The target is the DUF3872 domain-containing protein from Bacteroidota, and the binder is an antibody Fv; residues are numbered sequentially along each chain as shown.

Target: MKNLFLGLVVLITLTITGCDKNEMRIYRPEEPVVTGFDFNLTMEVGTSIIAKYGTQDLKFRIVPLGQEPSTTYKVSFIQFMGTGTVQGENGDFLGQNIDYVLNDRTFKLKYTSHSDTDHFFEVTVKDNFGHIKKKIVKFMPENEVAQGK

Starting antibody, the first reference: VH: DVQLQESGPSLVKPSQTLSLTCSVTGDSVTSGAWSWIRKFPGNRLEYMGYVYYLDLTNYNPSLKSRISITRDTSKNQYYLDLNSVTTEDTATYYCANMRDFYWGQGTLVTVSA VL: DIVLTQSPATLSVTPGNSVSLSCRASQSVLDNLHWYQQKSHESPRLLIKYATQLASGIPSRFSGSGSGTDFTLSINSVETEDFGMYFCQQHGDSHVTFGGGTKLEIK

The two are predicted to dock like this:
């Protein structure tokens, strides 16, 4: 197998001064440290209005700034205002503030409103190298009288 | 660890503006949601409001005409301004982080002539 | 606004016994409810987040249950350090509200 997963070698640039045995300063390079690349997160949502018990799809794309095959991503959400549920693509309901492994760099969450109020929640994506990106989601209720203020 | 600390006057006269500062260490006020809560004599808690993403705010409707919550990212601080106070605004004031539920130690503000 | 009604207002207990505190919401908040403890001269301390999740550093004798409108904080084998005020908080509508509190005191 070719070591094509060697996006690892961030610091192989260590200088090797000539290996001169007579007054040699043998410079032993450290083993390569795998560092991940940061990423951008984009989100697409249809409208900013949701009816009680209506749904909205949230479509996300993770765009890494570089290639590192060992990178994994997790998603979580927390609700700040309003009441609703979030389902993954397989239909499973997500719990709040719990990390879920993502299998792809594009994914969809389905939000279902359970209150006739404004909705405000945050979706967080983290990688295994400590990079974090967040998206704020806001919906207004469909009814003219949004008395959740 | 995230730490929040309230500072400001402990005595304010009626009709004046109550101004408090929350100093934050261990996290940036540019991210998340940052709130003010107060506890009245008699142990009643009231959520006053918060500031979050892009300086958007959400205020308790009972305070909406009098309250302003702002932040200064260069100082890593956020602020409460409550206008036209009365003796009924006497309370212990807390700043708090909404995401991680960290609270400041609280500061007692008395409104009296 | 969603009203949170806590009961009882005062609960007297002998250390070692177990207690349950109630918080009832006037309309469903699903799991958008949190429990705090506040002792005299201290800031509120988060005990339970999202109705059932034990907060970091909180002893396992504390637990939360419920969803929707009816929520319970349980304390197994109350210790002397547990006496104080307990509050629930919701954010399931456009405004955050707190319950009126339950005072846990020594019998």
């Amino acid at each position: 197998m070719k070591n094509l997963f060697l996006g690892l070698v961030v610091l192989i640039t260590l200088t090797i001064t000539g290996c001169d045995k007579n007054e040699m300063r043998i410079y032993r390079p450290e083993e390569p440290v795998v560092t991940g690349f940061d990423f951008n997160l984009t989100m697409e949502v249809g409208t900013s209005i949701i009816a009680k018990y209506g749904t909205q799809d949230l479509k996300f794309r993770i765009v890494p700034l570089g290639q590192e095959p060992s990178t994994t991503y997790k998603v979580s959400f927390i609700q700040f205002m309003g009441t609703g549920t979030v389902q993954g693509e397989n239909g499973d309901f997500l719990g709040q503030n719990i990390d879920y492994v993502l299998n792809d760099r594009t994914f969809k969450l389905k939000y279902t409103s359970h209150s006739d109020t404004d909705h405000f929640f945050e979706v967080t994506v983290k990688d295994n190298f400590g990079h974090i990106k967040k998206k704020i989601v806001k919906f207004m209720p469909e009814n003219e009288v949004a008395q959740g203020k | 660890d995230v730490q929040l600390q309230e500072s400001g006057p402990s005595l304010v006269k009626p009709s004046q503006t109550l101004s408090l500062t929350c100093s934050v260490t261990g996290d940036s006020v540019t991210s998340g949601a940052w709130s003010w809560i107060r506890k009245f004599p008699g142990n009643r808690l009231e959520y006053m409001g918060y500031v979050y993403y892009l300086d958007l705010t959400n205020y308790n409707p009972s305070l909406k005409s009098r309250i302003s919550i702002t932040r200064d990212t260069s100082k890593n601080q956020y602020y409460l301004d409550l206008n036209s106070v009365t003796t009924e605004d006497t309370a212990t004031y807390y700043c708090a982080n909404m995401r991680d539920f960290y609270w400041g130690q609280g500061t007692l503000v008395t409104v009296s002539a | 606004d969603i009203v949170l009604t806590q009961s009882p207002a005062t609960l007297s207990v002998t250390p070692g016994n177990s207690v349950s505190l109630s918080c009832r919401a006037s309309q469903s908040v699903l799991d958008n409810l949190h429990w705090y403890q506040q002792k005299s001269h201290e800031s509120p301390r988060l005990l339970i987040k999202y109705a059932t999740q034990l907060a970091s550093g909180i002893p396992s004798r504390f637990s939360g249950s419920g969803s929707g409108t009816d929520f319970t904080l349980s304390i197994n084998s109350v210790e002397t350090e547990d006496f104080g005020m307990y509050f629930c908080q919701q954010h399931g509508d456009s405004h955050v509200t707190f319950g009126g509190g339950t005072k846990l005191e020594i019998k």

The structures described here were computed, and every effect on binding is likewise a calculated judgement of the interface, not a laboratory result.

The first mutant carried the light-chain substitutions H91S/D93E. In the reference, the side chain of light-chain His91 hydrogen-bonded to the backbone of target Gln79, while light-chain Asp93 made only slight contact with target Met81, Gly82 and Thr117. The mutant was much less likely to bind, by the model, and the reference stayed as it was. Ser91 lost the hydrogen bond and merely skimmed target Phe80 and Gly82, and Glu93 made light contact with Thr83, Ser115 and Thr117. Serine is smaller than histidine, so it probably could not span the same gap.

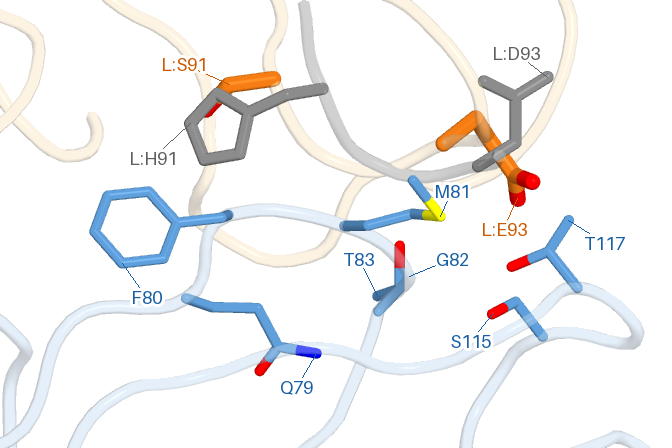
Light-chain H91S/D93E, with the old side chains in gray, the new ones in orange and target residues, including Gln79, Gly82 and Thr117, in blue. The close-ups each come from a single predicted structure, whose polar contacts are dashed; the text counts only contacts that most of the models share.

The next mutant combined heavy-chain Y52H with light-chain G92Y. Heavy-chain Tyr52 had packed against target Phe120, and light-chain Gly92 had hydrogen-bonded through its backbone to target Thr83. The pair was computed to be strongly unfavorable and was not kept. The model settled on no reliable placement for the mutant, so its new contacts cannot be read. One plausible reason is bulk: glycine has no side chain, and a tyrosine in its place may have crowded the backbone pairing with Thr83.

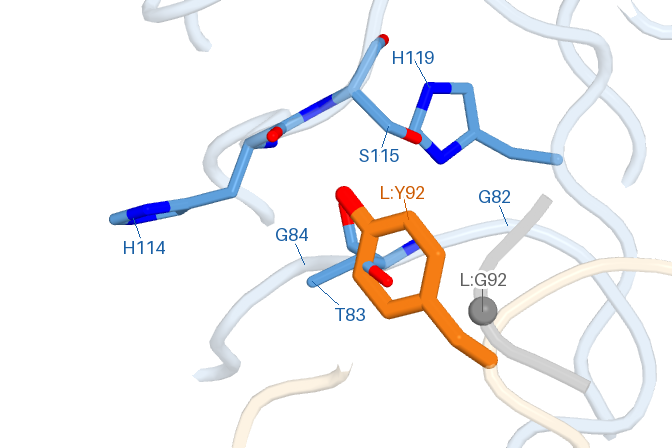
Light-chain G92Y, laid onto the earlier design's pose, near target Thr83, Gly84 and His114.

Light-chain Y50R/H91K came next. Light-chain Tyr50 had packed on target Gln96 and Asn97, and His91 had held the backbone of Gln79 as before. This mutant ranked far lower than the reference, which was retained. Again no dependable pose emerged, so the contacts offer no direct explanation. Both substitutions replaced an aromatic ring with a long, positively charged chain, and that loss of flat packing surface may have contributed.

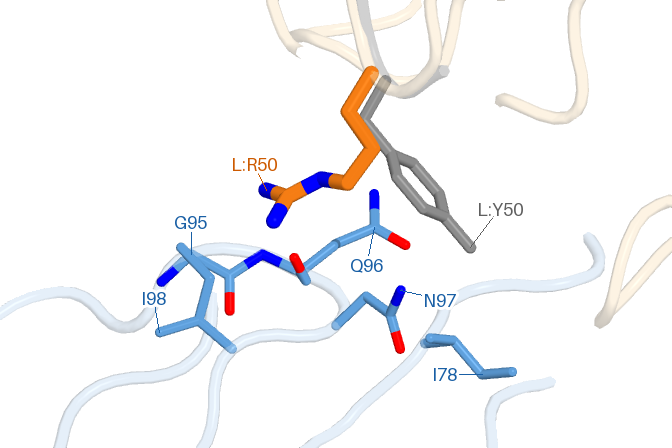
Light-chain Y50R, laid onto the earlier design's pose, near target Gln96 and Asn97.

Heavy-chain L56I was then paired with light-chain D93G. Heavy-chain Leu56 had only grazed target Lys138, and light-chain Asp93 had touched Met81, Gly82 and Thr117 lightly. The mutant came out ahead in the prediction and became the new reference, carrying Ile56 and Gly93 forward. Ile56 had no lasting contact with the target, whereas Gly93 formed a backbone-to-backbone hydrogen bond with target Gly82. Having no side chain, glycine may have let the two backbones come together, though the pair was never separated.

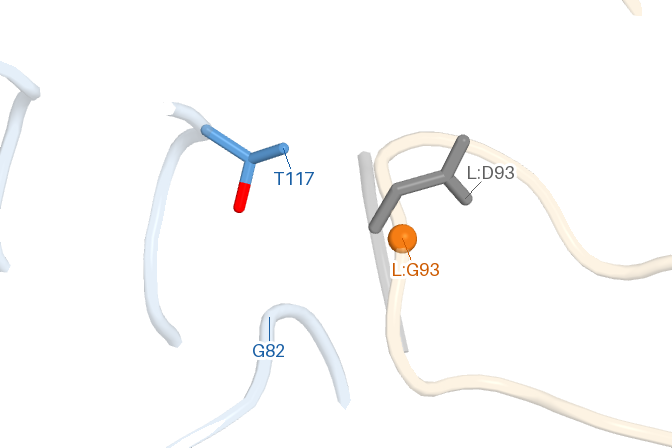
Light-chain D93G beside target Gly82 and Thr117.

Both of those positions changed again in heavy-chain I56V/light-chain G93L. In the new reference, Ile56 made no steady contact and Gly93 shared its backbone bond with Gly82. The mutant was expected to hurt binding, and the reference stood. Yet Val56 now packed on target Phe120, and Leu93 preserved the backbone bond to Gly82. The listed contacts therefore do not explain the loss.

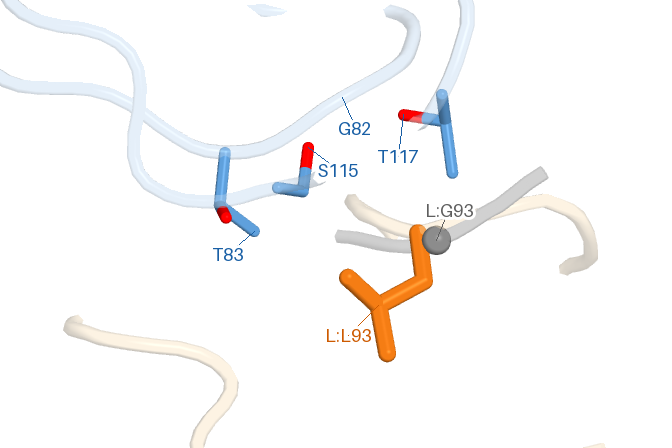
Light-chain G93L near target Gly82, Thr83 and Thr117.

Light-chain D31W/N32E altered two neighbors. Asp31 had hydrogen-bonded to target Gln96; Asn32 had done the same while also packing on Gln79. The prediction placed this mutant far behind, and neither substitution was retained. It found no trustworthy arrangement for the altered interface. A large aromatic ring and a longer, negatively charged chain had replaced two compact polar side chains, which probably suited the polar surface around Gln96 better.

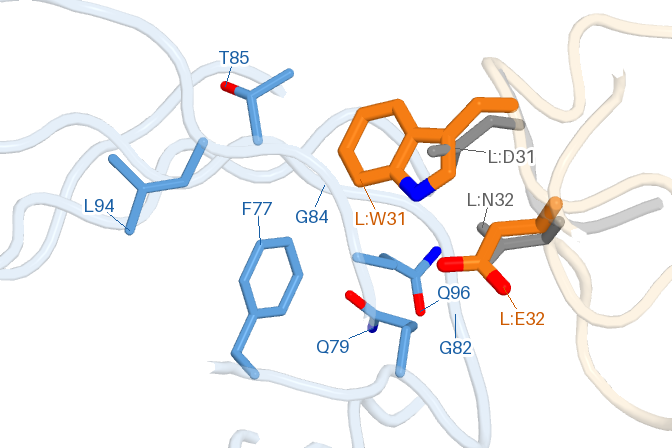
Light-chain D31W/N32E, laid onto the earlier design's pose, near target Gln79 and Gln96.

The light-chain mutant G92S/S94V followed. Gly92 had bonded to target Thr83 through its backbone, and Ser94 had brushed against Met81 and Thr117. Binding was predicted to be much less likely, so the reference was unchanged. Ser92 packed on Thr83 and kept part of its backbone hydrogen bonding there, but the mutual backbone pairing was gone. Val94 packed on Thr117, while neighboring Gly93 lost its bond to Gly82. Even a small side chain at position 92 may have disturbed this stretch of backbone, although S94V could have played a part.

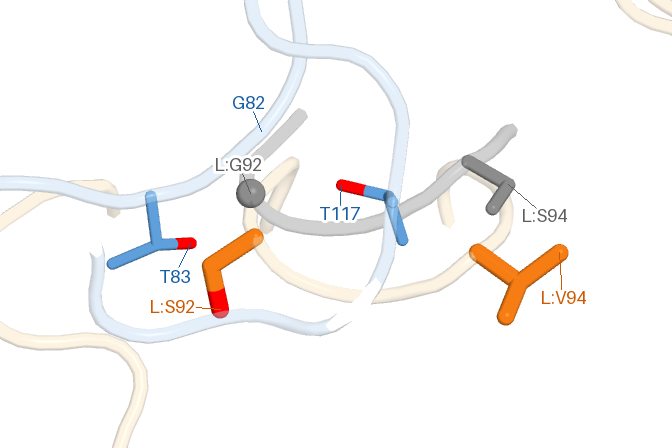
Light-chain G92S/S94V near target Gly82, Thr83 and Thr117.

In light-chain G93Y/S94N, the residues replaced were Gly93, with its backbone bond to target Gly82, and Ser94, with its faint contact to Met81 and Thr117. The mutant ranked lower, and the reference was kept. Tyr93 packed on Ser115 but no longer bonded to Gly82; Asn94 just reached Thr117. The tyrosine's bulk probably cost the backbone bond, and the new packing did not appear to make up for it.

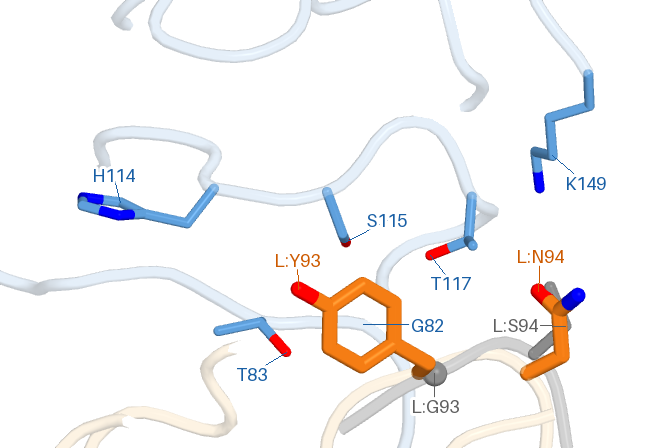
Light-chain G93Y/S94N near target Gly82, Ser115 and Thr117.

Heavy-chain M98L was tested with light-chain H91S, a substitution seen earlier with a different partner. Met98 had no steady target contact, and His91 still hydrogen-bonded to the backbone of Gln79. The mutant was computed to be highly unfavorable, leaving the reference in place. Leu98 remained without contact, and Ser91 touched Gln79, Phe80 and Gly82 only weakly. The loss spread: light-chain Asp31 and Gln53 gave up their hydrogen bonds to Gln96, and Tyr50 no longer packed on Asn97. Serine's shorter reach again offers a likely, though not isolated, reason.

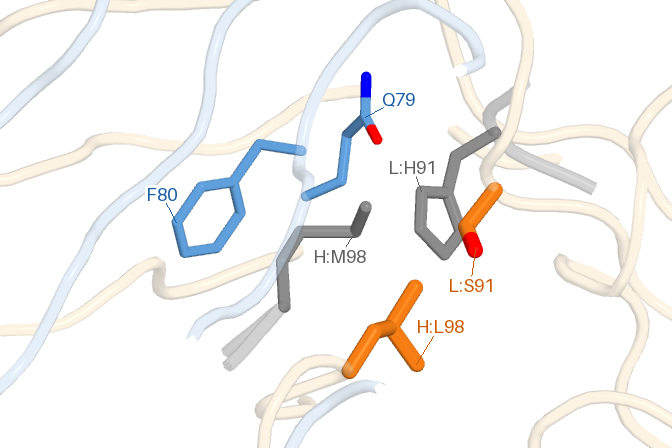
Light-chain H91S and heavy-chain M98L near target Gln79 and Phe80.

Heavy-chain Y52I was joined to light-chain D31T. Tyr52 now packed on target Phe80, Phe120 and Ile136, and Asp31 hydrogen-bonded to Gln96. The prediction barely distinguished the mutant from the reference, which was retained. Ile52 packed on Phe120 alone, and Thr31 only grazed Gln96, but light-chain Asn32 gained a hydrogen bond to Thr83. Isoleucine is hydrophobic, so it could still suit Phe120, and the gain at Asn32 may have offset some of what was lost.

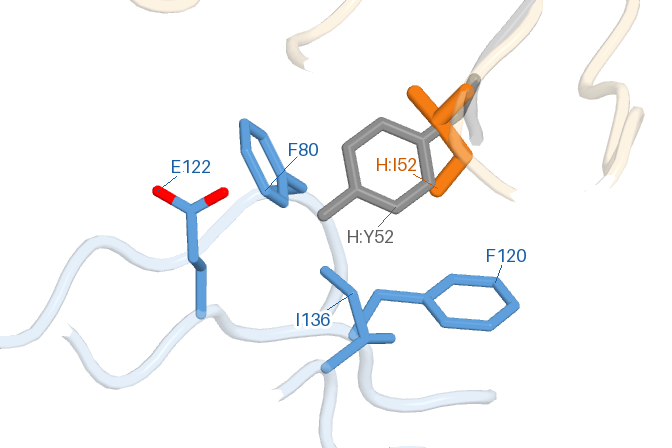
Heavy-chain Y52I near target Phe80, Phe120 and Ile136.

Heavy-chain Y52H returned, this time beside light-chain G92H. Tyr52 had its packing on Phe80, Phe120 and Ile136 to lose, and Gly92 its backbone bonds to Thr83. The mutant was far less likely to bind, by the model, and the reference held. No pose could be relied on, so the cause stays uncertain. Histidine is more polar than tyrosine and may fit a greasy surface less well, while at position 92 it adds a side chain where there had been none.

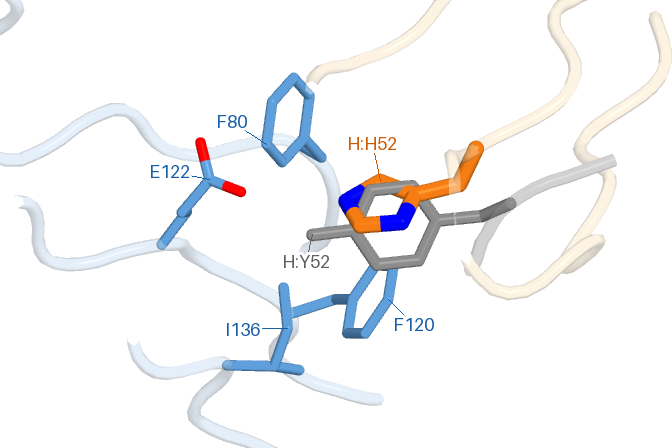
Heavy-chain Y52H near target Phe80, Phe120, Glu122 and Ile136.

Heavy-chain T57I and light-chain V96Y both changed residues that had no steady contact with the target. Together they were expected to help, and both entered the reference. Ile57 still made no lasting contact, but the side chain of Tyr96 hydrogen-bonded to the backbone of target Phe80. Tyrosine's hydroxyl can form such a bond and valine's side chain cannot, which makes V96Y the likelier source of the gain, without proving it.

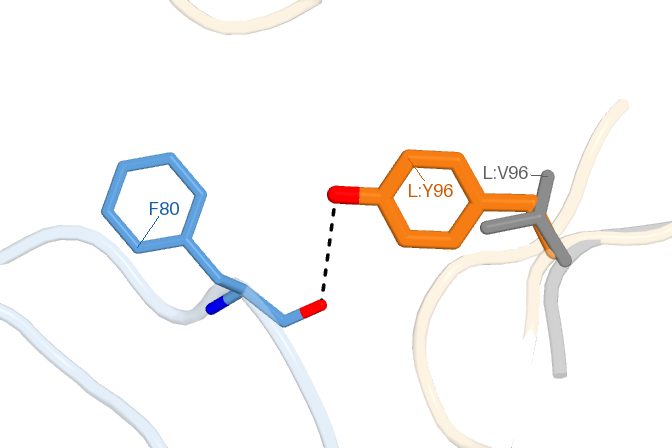
Light-chain V96Y beside target Phe80.

Heavy-chain R99H was combined with light-chain V29Q. Arg99 had packed on target Phe80 and formed a salt bridge with Glu122, with the like charge of Lys134 close by; light-chain Val29 had skimmed Thr83. The mutant ranked level with the reference and was not adopted. His99 packed on Ile78 and Phe80 without the salt bridge, and Gln29 still skimmed Thr83. Light-chain Asn32 and His91 gained packing on Gln79, as did Gln53 on Ile98, while heavy-chain Asn58 lost Met81. The added packing may have balanced the lost charge pairing.

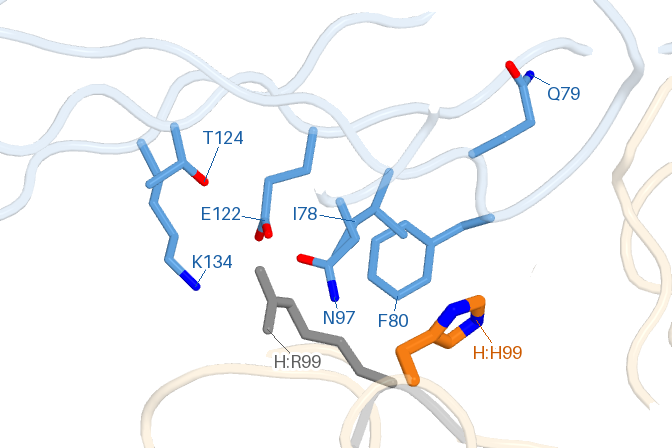
Heavy-chain R99H near target Ile78, Phe80, Glu122 and Lys134.

Heavy-chain Y52K was introduced with light-chain V29N. Tyr52 had packed on target Phe80, Phe120 and Ile136 and hydrogen-bonded to Glu122, and Val29 had lightly touched Thr83. The mutant fell far behind in the prediction, and the reference remained. Lys52 did form a salt bridge with Glu122 and still packed on Phe80 and Ile136, but contact with Phe120 disappeared, and heavy-chain Ala33 lost its packing on Phe80. Asn29 touched Thr83 as lightly as before. The new charge pairing probably did not repay the loss of an aromatic ring among hydrophobic residues.

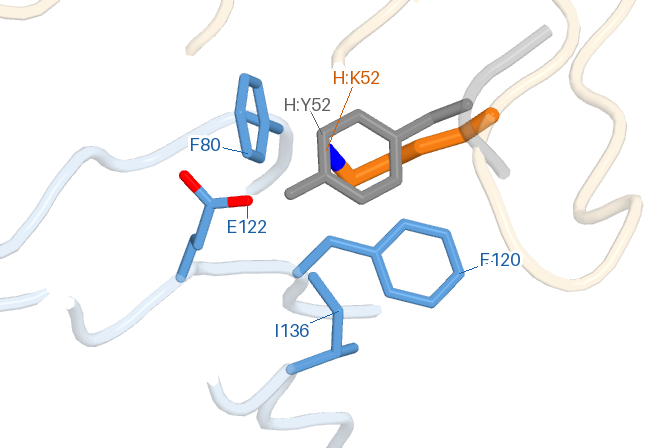
Heavy-chain Y52K near target Phe80, Phe120, Glu122 and Ile136.

Heavy-chain I56L accompanied light-chain Y50I. Ile56 had by now come to pack on target Phe120, and light-chain Tyr50 packed on Gln96. The model saw little to choose between mutant and reference, so the reference was kept. Leu56 packed on Phe120, Ile136 and Lys138, and Ile50 stayed on Gln96. Light-chain Gln53 gained a hydrogen bond to Asn97, Asn32 packed on Gln79 and His91 on Phe80, but heavy-chain Ala33 lost Phe80. Both substitutions kept a hydrophobic side chain in place, which may be why so little changed.

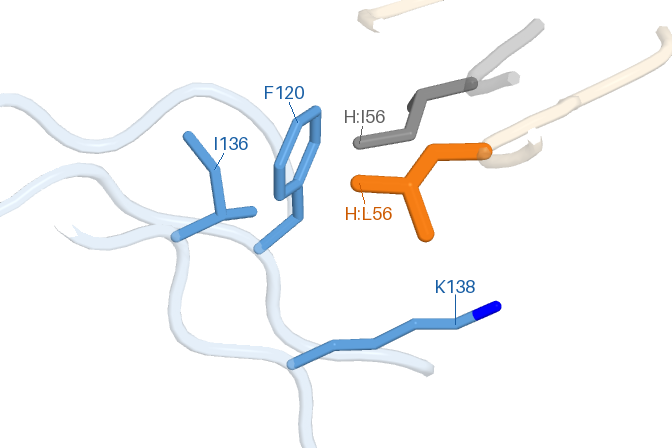
Heavy-chain I56L near target Phe120, Ile136 and Lys138.

Heavy-chain A33L was paired with light-chain L33F. Heavy-chain Ala33 had packed on target Phe80, whereas light-chain Leu33 had no steady contact. The mutant was computed to be favorable and replaced the reference. Heavy-chain Leu33 still packed on Phe80, and light-chain Phe33 still made no lasting contact. Leucine's larger hydrophobic side chain may have covered Phe80 better than alanine did, but a contribution from L33F cannot be excluded.

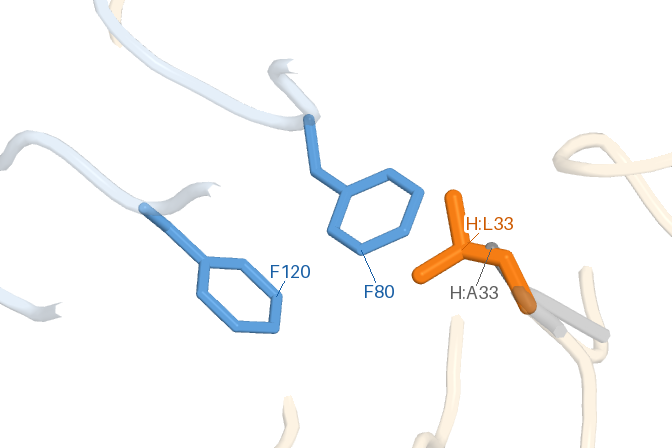
Heavy-chain A33L near target Phe80 and Phe120.

This last mutant was the overall best, ranking far above the starting antibody in the prediction. It carried heavy-chain A33L/L56I/T57I and light-chain L33F/D93G/V96Y.

Best design: VH: DVQLQESGPSLVKPSQTLSLTCSVTGDSVTSGLWSWIRKFPGNRLEYMGYVYYLDIINYNPSLKSRISITRDTSKNQYYLDLNSVTTEDTATYYCANMRDFYWGQGTLVTVSA VL: DIVLTQSPATLSVTPGNSVSLSCRASQSVLDNFHWYQQKSHESPRLLIKYATQLASGIPSRFSGSGSGTDFTLSINSVETEDFGMYFCQQHGGSHYTFGGGTKLEIK

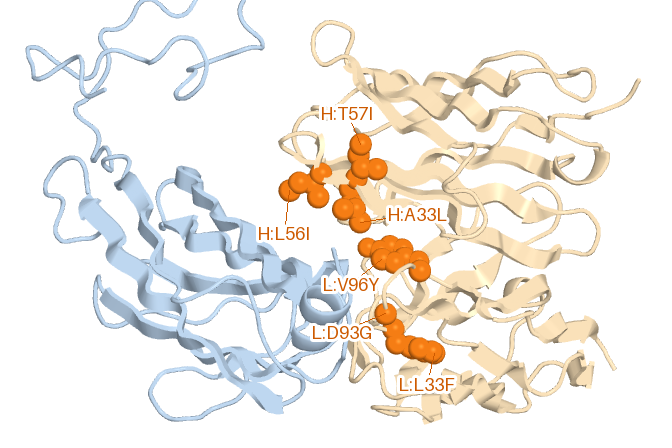
The whole final complex, with the target in pale blue, the binder in pale orange and the side chains that differ from the start as orange spheres.

Taken together, the predictions favored a heavy chain that offers hydrophobic side chains to target Phe80, Phe120 and Ile136. Position 52 suited tyrosine; isoleucine held level, but histidine and lysine accompanied large predicted losses. Leucine at 33 and isoleucine at 56 belonged to the best design, with leucine at 56 about as good. Arg99 paired with target Glu122, yet histidine there ranked level, so that salt bridge did not look indispensable.

On the light chain, the predictions favored histidine at 91, whose side chain reached the backbone of Gln79; serine and lysine there always came with large losses. They also favored glycine at 92 and 93, where backbone bonds met Thr83 and Gly82. Every side chain tried at 92 coincided with a severe drop, and leucine or tyrosine at 93 with a plainer one. Tyrosine at 96 was favored for its bond to the backbone of Phe80. Around Gln96, small polar side chains at 31 and 32 looked safer than tryptophan and glutamate, and position 50 accepted tyrosine or isoleucine, while arginine appeared only in a mutant that fared badly.

The substitutions came in pairs, so these preferences are firmest where a position gave the same answer with different partners, as at light-chain 91 and 92. The chief things to avoid, on these predictions, are side chains that crowd the light-chain glycines and charge placed at heavy-chain 52 in exchange for its aromatic ring.